Student: A loop tyrosine on the target, a DUF3828 domain-containing protein, touches two helices of this minibinder.

Target: MRLNAIFLAMCFTVGGLSNALAAQTATELAKAFCQTRVEDNAAGTRNLLTPSLRDAVAEAENRNDAIAKANPDDKPPFGDGIPYQTYPDLAPVCEPGTVTDTDGRTLVEVSYKFPQTPEAGWTDRIAVLSTPEGWLIDDVLYEAPADQTEALTLRMVLESAFDD

Starting binder: MKEKFTEKQGRELFEELFPGKKVDEISALEVGRAFMEKLAEESGKKVNPANVILVLYKMFSKR

The predicted pose of the binder on its target:
């Protein structure tokens, strides 16, 4: 059954995963995430999320669309989309970095870089889980300002977008 | 006590921090870092930082 060289094609076809290959490590997942960010591919990013985070995003998108339809003169809470990264700037380079385990969560750095303006980059972190279907993203931790001890997260933003 | 940070407040803060500049003349990264730094200095009144991310995205939206 495990014919690595011969079975690679069969594993890919039997896997049935929306990605050609399920991420086998936290770093492979971060690389796939980075690819979706440099391509501005929100649908691709959504496919890398845990079911729990994907459902939270879908609910936020649905509610955002309803508000936009009801109030066409106003920008909805999520303007041009879900904030999968701290800044909406489109970076031409995104690279995985340090993997850490903190408070029972695996975090992977994802660094956005502008080769023509090296001082303009930033680093986010993704919280990732190992699942039977491979590694998946369970949260995004935004860049923290200096002197701030806790990172703001995508889940916090999704929860706060519709507060009155 | 959390206060809601609004797009109007974001545009007012933008004019304070970057007088005479337009949003398309500056990166969201520069504005966002300046907003977070400024709002962190106001320790007696806290703004929900989730609202800052949302306002930043609204200000740089291409709608």
């Amino acid at each position: 059954m495990r014919l690595n060289a011969i079975f690679l094609a069969m594993c890919f076809t039997v896997g049935g995963l929306s990605n050609a290959l399920a991420a086998q490590t936290a770093t492979e997942l971060a690389k796939a995430f980075c690819q979706t960010r440099v391509e501005d591919n929100a649908a691709g990013t959504r496919n890398l999320l845990t079911p729990s985070l994907r459902d939270a995003v879908a609910e936020a998108e649905n509610r955002n669309d309803a508000i936009a339809k009801a109030n066409p003169d106003d920008k909805p809470p999520f303007g041009d989309g879900i904030p999968y990264q701290t800044y909406p700037d489109l970076a031409p380079v995104c690279e995985p970095g340090t993997v850490t385990d903190t408070d029972g969560r695996t975090l992977v750095e994802v660094s956005y870089k502008f080769p023509q303006t090296p001082e303009a980059g930033w680093t986010d972190r993704i919280a990732v889980l190992s699942t039977p279907e491979g590694w998946l993203i369970d949260d995004v931790l935004y860049e923290a300002p200096a002197d701030q001890t806790e990172a703001l997260t995508l889940r916090m933003v999704l929860e706060s977008a519709f507060d009155d | 006590m959390k206060e809601k940070f609004t797009e109007k407040q974001g545009r007012e803060l933008f004019e304070e921090l970057f007088p005479g500049k337009k949003v398309d003349e500056i990166s969201a990264l520069e504005v966002g870092r300046a907003f977070m730094e400024k709002l962190a200095e106001e320790s007696g009144k806290k703004v929900n930082p989730a609202n800052v991310i949302l306002v930043l995205y609204k200000m740089f939206s291409k709608r």

Tutor: That is Tyr87. Here, residues numbered above 63 are the target's, and the rest are the binder's. All structures and binding changes are computed, with none confirmed by measurement.

Student: In binder helix 2, Leu29 touches Tyr87, Gly121 and Trp122; in helix 3, Ala50 touches Leu152 and Val157. How do L29K and A50I affect binding?

Tutor: Predicted strength increases, making this the running best. Lys29 hydrogen-bonds to the Glu119 and Gly121 backbones, and Ile50 adds Met156. Lysine's amine suits backbone carbonyls, though either swap could be responsible.

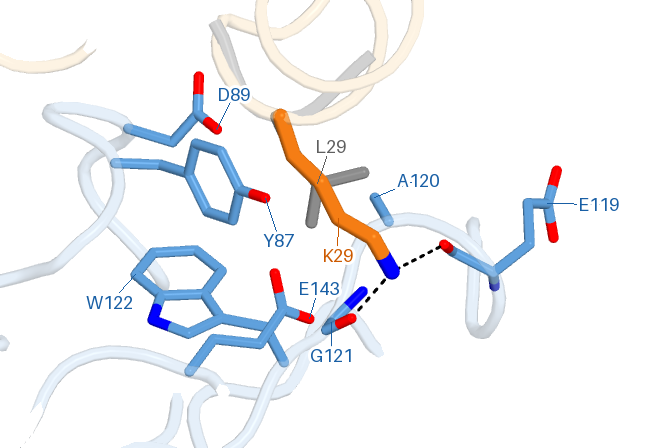
L29K near Tyr87, Glu119 and Gly121, with the old side chain gray, the new orange and target residues blue. Here and below, any dashes link polar atoms that lie close in one sampled model; the text counts only contacts that most of the models share.

Student: Arg11 lies near Lys75, Leu56 against Tyr87 and Pro88, Lys58 against Lys75 and Pro77, and Phe60 against Pro88. Do R11E, L56Q, K58R and F60E gain affinity?

Tutor: No, predicted affinity is essentially unchanged, so none is kept. Arg58 bonds to Pro77's backbone and the repulsion at Lys75 goes, but Glu60 approaches negative Asp89, perhaps cancelling those benefits.

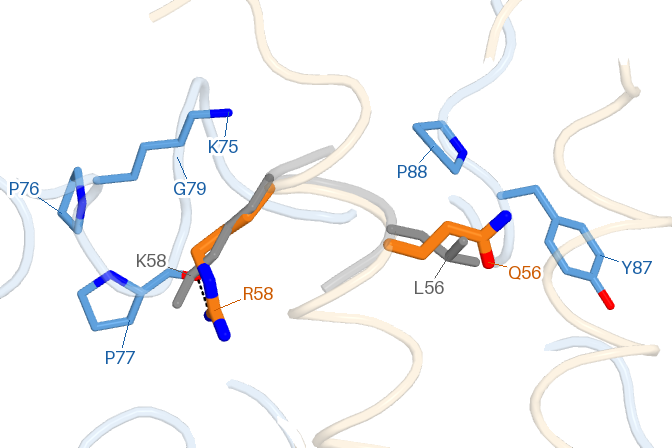
K58R and L56Q near Lys75, Pro77 and Pro88.

Student: Lys4 bonds to Asp163's backbone, and Ser61 touches Asp80. Does a variant with K4Y, I50F, K58W and S61N match the running best?

Tutor: It is predicted to fall far short. Trp58 and Asn61 keep their neighbours, but Tyr4 loses Asp163, Phe50 loses Met156, and Leu54 leaves Ala161. The bulkier rings may fit poorly.

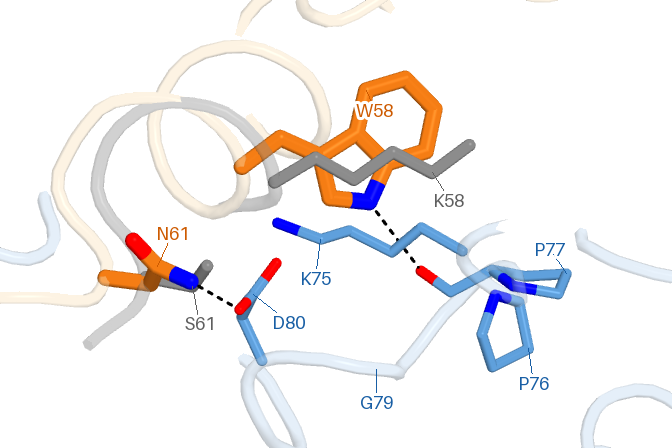
K58W and S61N near Lys75, Pro77 and Asp80.

Student: Loop residue Ser27 grazes Asp89. Tyr57, in helix 3, rests against Pro83, Tyr87 and Pro88 and bonds to Gln85's backbone. Do S27F and Y57R make the binder less sticky?

Tutor: No, it is modelled as about equally sticky, and neither is kept. Phe27 covers Asp89, Phe114, Thr117 and Ala120, while Arg57 trades Tyr87 and Gln85 for Gly81. A gain may offset a loss.

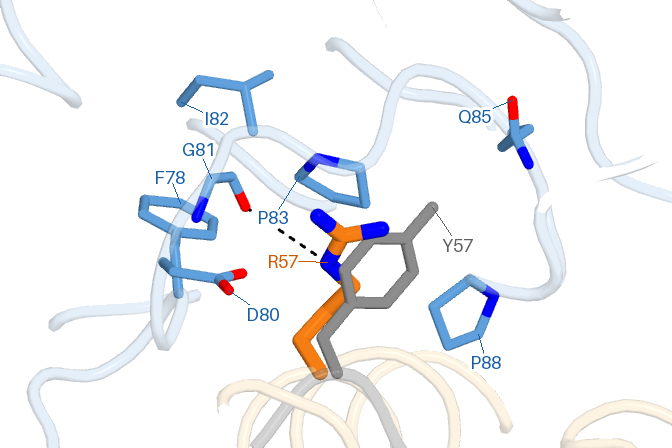
Y57R near Gly81, Pro83 and Gln85.

Student: Would R11M and Y57D, replacing the arginine near Lys75 and that same tyrosine, give me a better binder?

Tutor: No, a far worse one is predicted. Met11 makes no lasting contact. Asp57 bonds to the Gly79 and Asp80 backbones, but losing the ring and placing an acid beside Asp80 probably costs more.

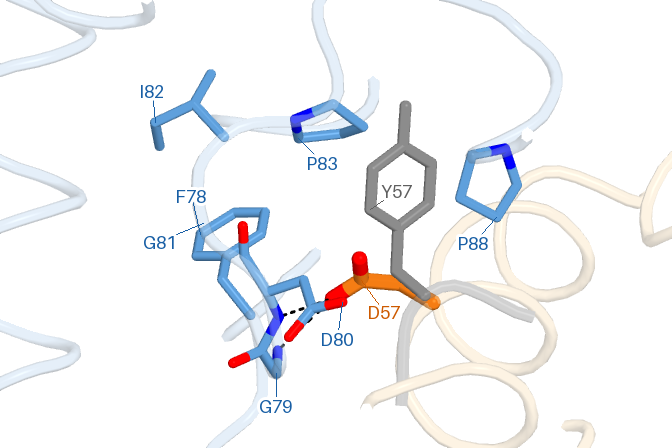
Y57D near Gly79, Asp80 and Pro83.

Student: What is the impact of S27F, beside Asp89, with E30K, where the glutamate has no stable contact?

Tutor: Computed binding strengthens, and both carry forward. Phe27 again covers the Phe114 patch, and Arg33 gains a hydrogen bond to Tyr87. Added burial is a plausible cause, though Lys30 could contribute through charge without touching.

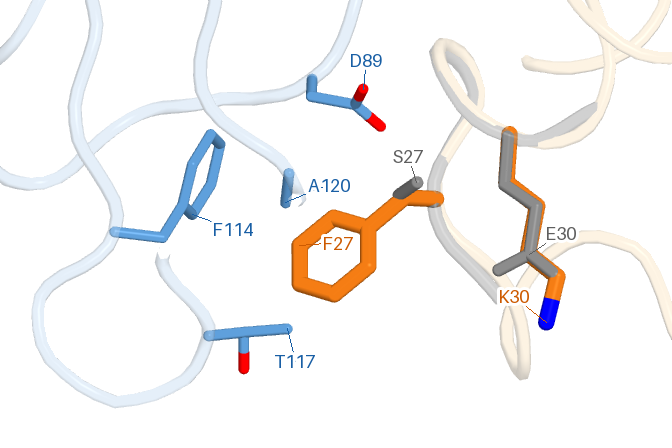
S27F and E30K with Asp89, Phe114, Thr117 and Ala120.

Student: Phe27 now occupies that patch, and Pro49 touches Leu152. Do F27K and P49E gain affinity?

Tutor: No, predicted affinity holds, and the running best stands. Lys27 keeps all but Thr117, and Glu49 still touches Leu152. Lysine's long chain, positive beside Asp89, may substitute for the ring.

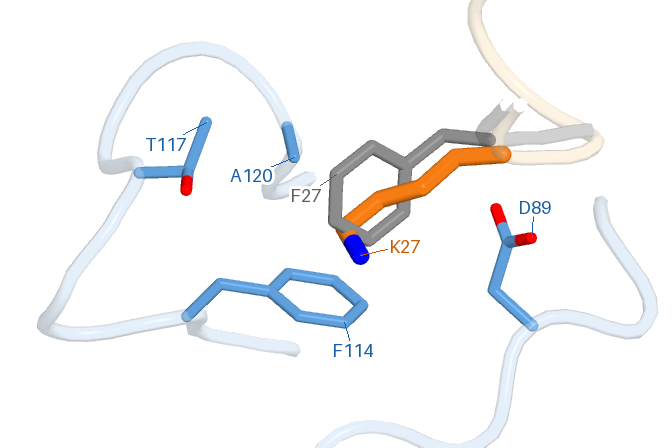
F27K near Asp89, Phe114 and Ala120.

Student: Ala28 touches Pro88 and bonds through its backbone to Asp89; Arg63 bonds to Lys75 and salt-bridges Asp80. Do A28K and R63N retain binding?

Tutor: Predicted binding falls far short, with no reliable placement of the binder. Crowding at Pro88 or losing the salt bridge could explain it.

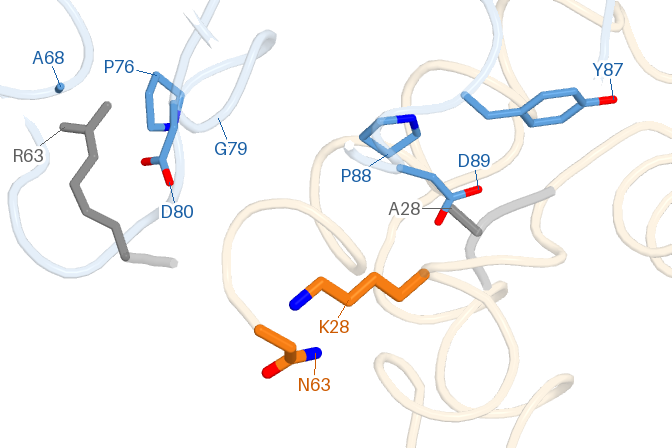
R63N and A28K overlaid on the earlier pose, near Asp80 and Pro88.

Student: Val23 has no stable contact, while Ile50 touches Leu152, Met156 and Val157. Is the binder less sticky with V23I and I50A?

Tutor: No, it is predicted to be about as sticky, so the running best stays. Ile23 adds no contact and Ala50 gives up Met156. That suggests Lys29 drove the first improvement.

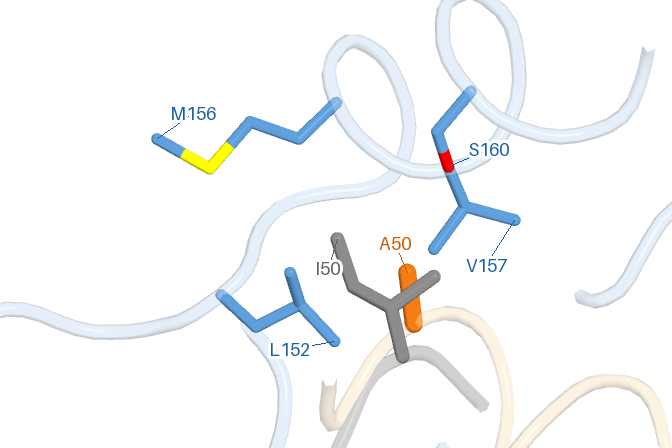
I50A near Leu152, Met156 and Val157.

Student: Lys4 bonds to Asp163, and Met59 only brushes Lys75. Would ordering K4R with M59Q give me a better binder?

Tutor: No, it is expected to be much worse. No dependable bound structure emerges, so contacts cannot explain why, or which swap matters.

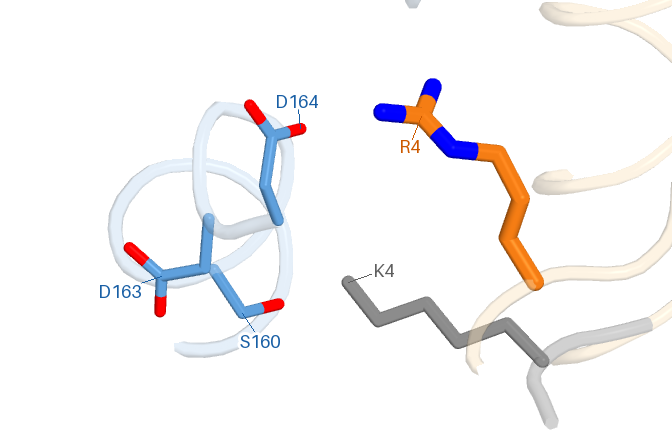
K4R overlaid on the earlier pose, near Asp163.

Student: How do Y57L and R63Y affect binding, replacing the ring against Tyr87 and the salt bridge to Asp80?

Tutor: Predicted strength decreases. Leu57 reaches Phe78 and Pro83 but loses Gln85, Tyr87 and Pro88, while Tyr63 finds no lasting partner. Either loss could matter.

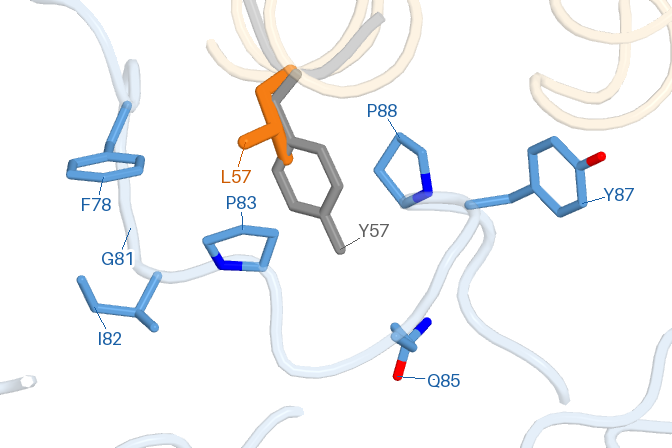
Y57L near Phe78, Pro83 and Tyr87.

Student: Pro49 and Ile50 share Leu152; Ser61 touches Lys75 and Gly79 and bonds to Asp80. Do V23I, P49K, I50A and S61Q gain affinity?

Tutor: Yes, predicted affinity improves, and all carry forward. Lys49 and Ala50 touch Leu152, Gln61 bonds to Asp80's backbone, and Glu7 and Lys58 settle against Lys75. Since V23I with I50A looks neutral, P49K or S61Q probably contributes.

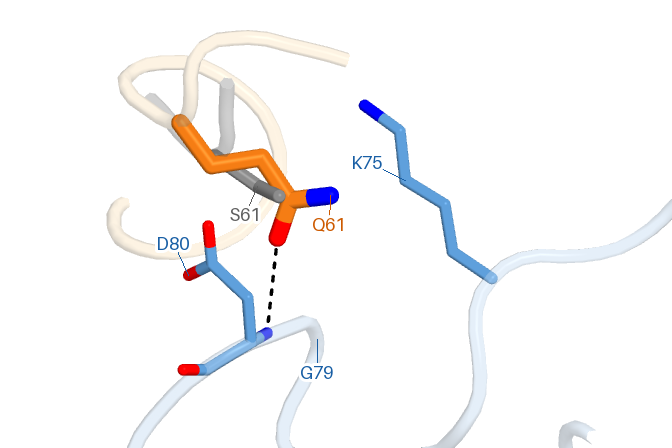
S61Q near Lys75, Gly79 and Asp80.

Student: Phe27 lies against Phe114, and Ile53 against Tyr142. Does F27L with I53M match the running best?

Tutor: It falls far short in the prediction, without a trustworthy pose. Flexible methionine may fit worse than branched isoleucine, but Leu27 cannot be excluded.

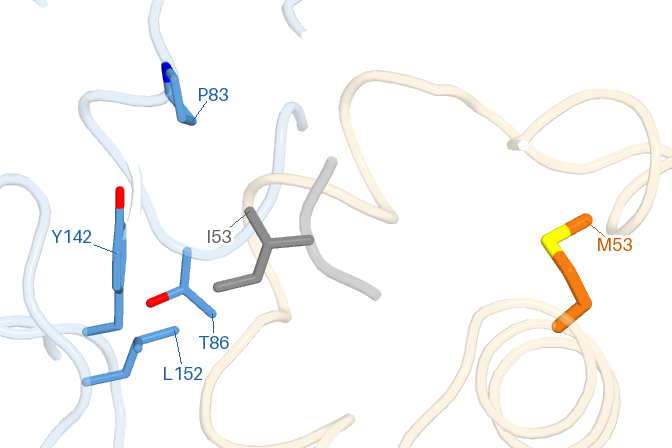
I53M overlaid on the earlier pose, near Tyr142 and Leu152.

Student: Do K4V and A50S, at the Asp163 and Leu152 contacts, make the binder less sticky?

Tutor: Yes, far less as modelled, and its placement is uncertain. Valine's side chain cannot hydrogen-bond, and serine brings a hydroxyl to a greasy patch; either might hurt.

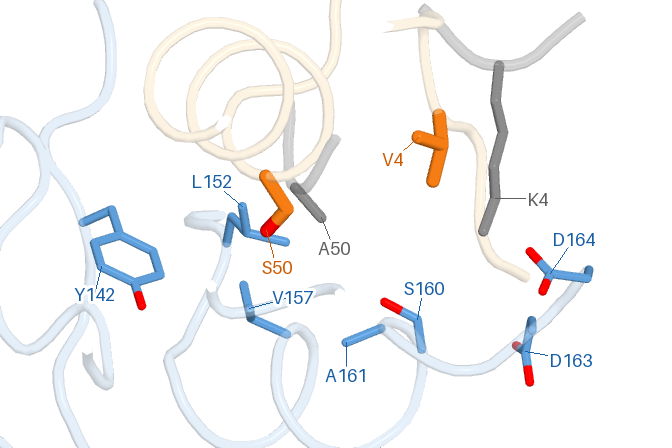
A50S and K4V overlaid on the earlier pose, near Leu152 and Asp163.

Student: Along helix 3, Ile53 meets Tyr142, Leu54 meets Phe78, Val157 and Ala161, and Leu56 and Tyr57 meet Tyr87. Would I53H, L54F, L56V and Y57F improve the binder?

Tutor: No, it is predicted to be far worse, with no convincing complex. Reshaping this face probably spoils its fit, and Phe57 lacks tyrosine's hydrogen-bonding hydroxyl.

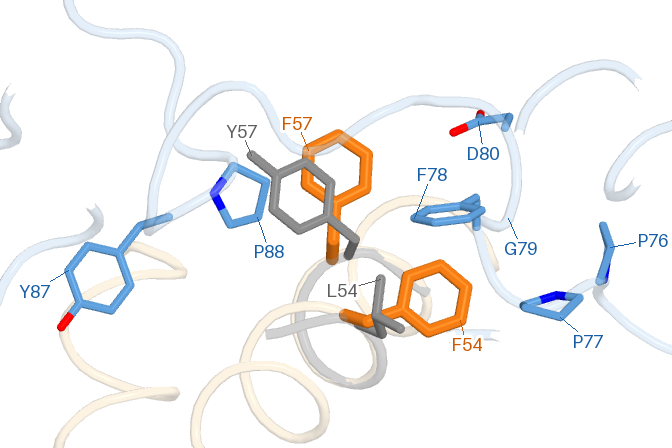
Y57F and L54F overlaid on the earlier pose, near Phe78 and Tyr87.

Student: Glu7, in helix 1, salt-bridges Lys75, and Lys29 bonds to Glu119 and Gly121. What do E7N and K29R do?

Tutor: Computed binding drops sharply, leaving the pose unresolved. Asparagine cannot keep the salt bridge, and arginine's broad tip may not fit where lysine does.

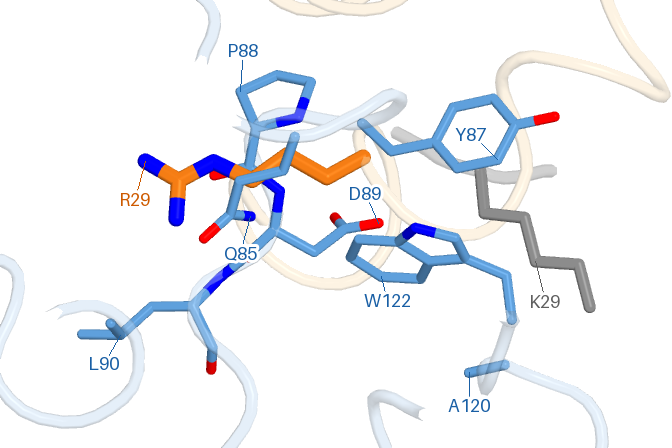
K29R overlaid on the earlier pose, near Tyr87, Asp89 and Ala120.

Student: Lys4 holds Asp163 and Glu7 holds Lys75, while Lys62 and Arg63 now lack stable partners. Do K4I, E7R, K62L and R63A gain affinity?

Tutor: No, predicted affinity falls greatly, with no reliable pose. Arg7 may repel Lys75, and Ile4 cannot supply lysine's hydrogen bond.

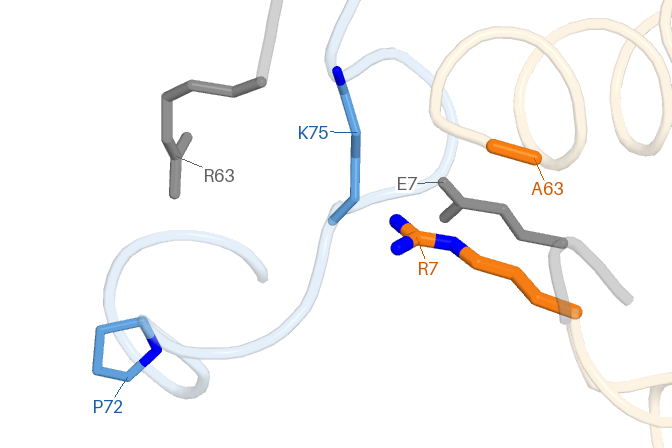
E7R and R63A with Pro72 and Lys75.

Student: Lys29 and Tyr57 both touch Tyr87. Does K29Y with Y57W retain the running best's binding?

Tutor: It is predicted to fall short. Trp57 adds a bond to Thr86's backbone, but Tyr29 loses the Glu119 and Gly121 bonds, and Phe27 leaves Ala120. Those losses may outweigh the gain.

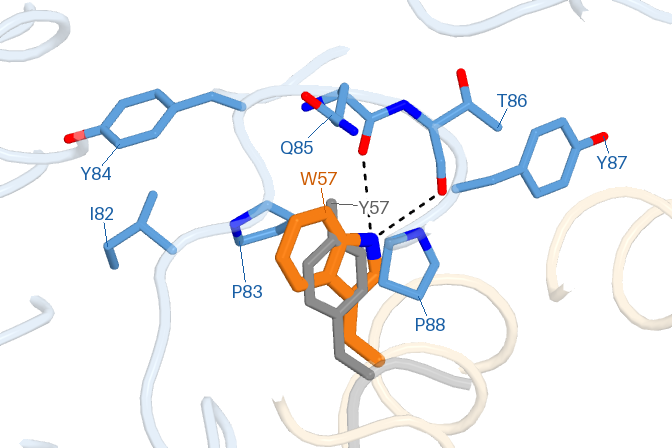
Y57W near Gln85, Thr86 and Tyr87.

Student: Phe27 meets Phe114, Lys49 meets Leu152, Gln61 meets Asp80, and Asn51 has no steady partner. Do F27K, K49R, N51S and Q61S reduce stickiness?

Tutor: No, predicted stickiness is about equal, and none is kept. Lys27 retains Phe114, Arg49 adds Pro145, and Ser61 and Lys62 bond to Asp80, perhaps compensating for Glu7's lost salt bridge.

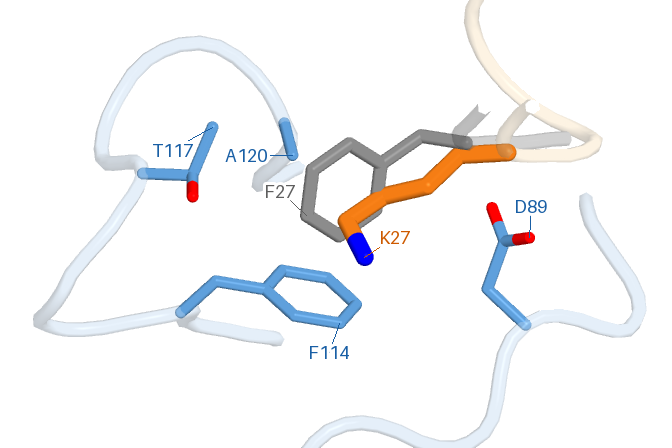
F27K near Asp89, Phe114, Thr117 and Ala120.

Student: Which design is best overall?

Tutor: The one carrying V23I, S27F, L29K, E30K, P49K and S61Q, predicted to bind far better than the start, with a confidently modelled interface.

Final binder: MKEKFTEKQGRELFEELFPGKKIDEIFAKKVGRAFMEKLAEESGKKVNKANVILVLYKMFQKR

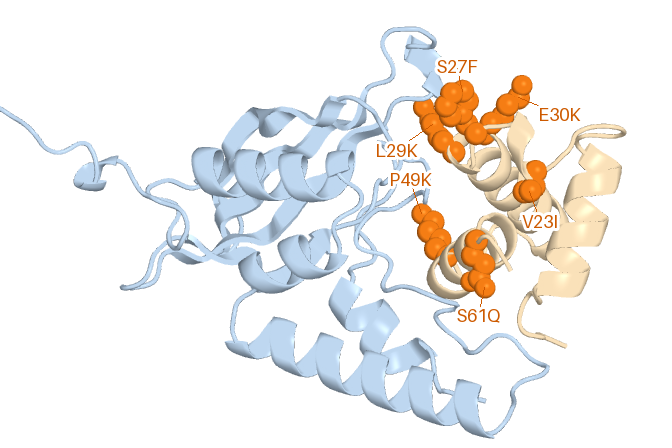
The final complex, with the target pale blue, the binder pale orange and changed side chains as orange spheres.

Student: What does this target want from a binder?

Tutor: The predictions favor a hydrophobic helix 3 face: Ile53 on Tyr142, Leu54 on Phe78, and Leu56 and Tyr57 around Tyr87, with Tyr57 also bonding to Gln85. Alongside it, they favor small Ala28 against Pro88, Lys29 reaching the Glu119 and Gly121 backbones, and phenylalanine or lysine at 27 over Phe114. Position 49 tolerates either charge, 50 takes alanine or isoleucine, and 61 takes glutamine or serine beside Asp80.

They disfavor an acid at 57, a positive charge at 7 and wholesale reshaping of helix 3. Every variant replacing Lys4 also fares far worse. Because each swap comes with others, these preferences remain inferences.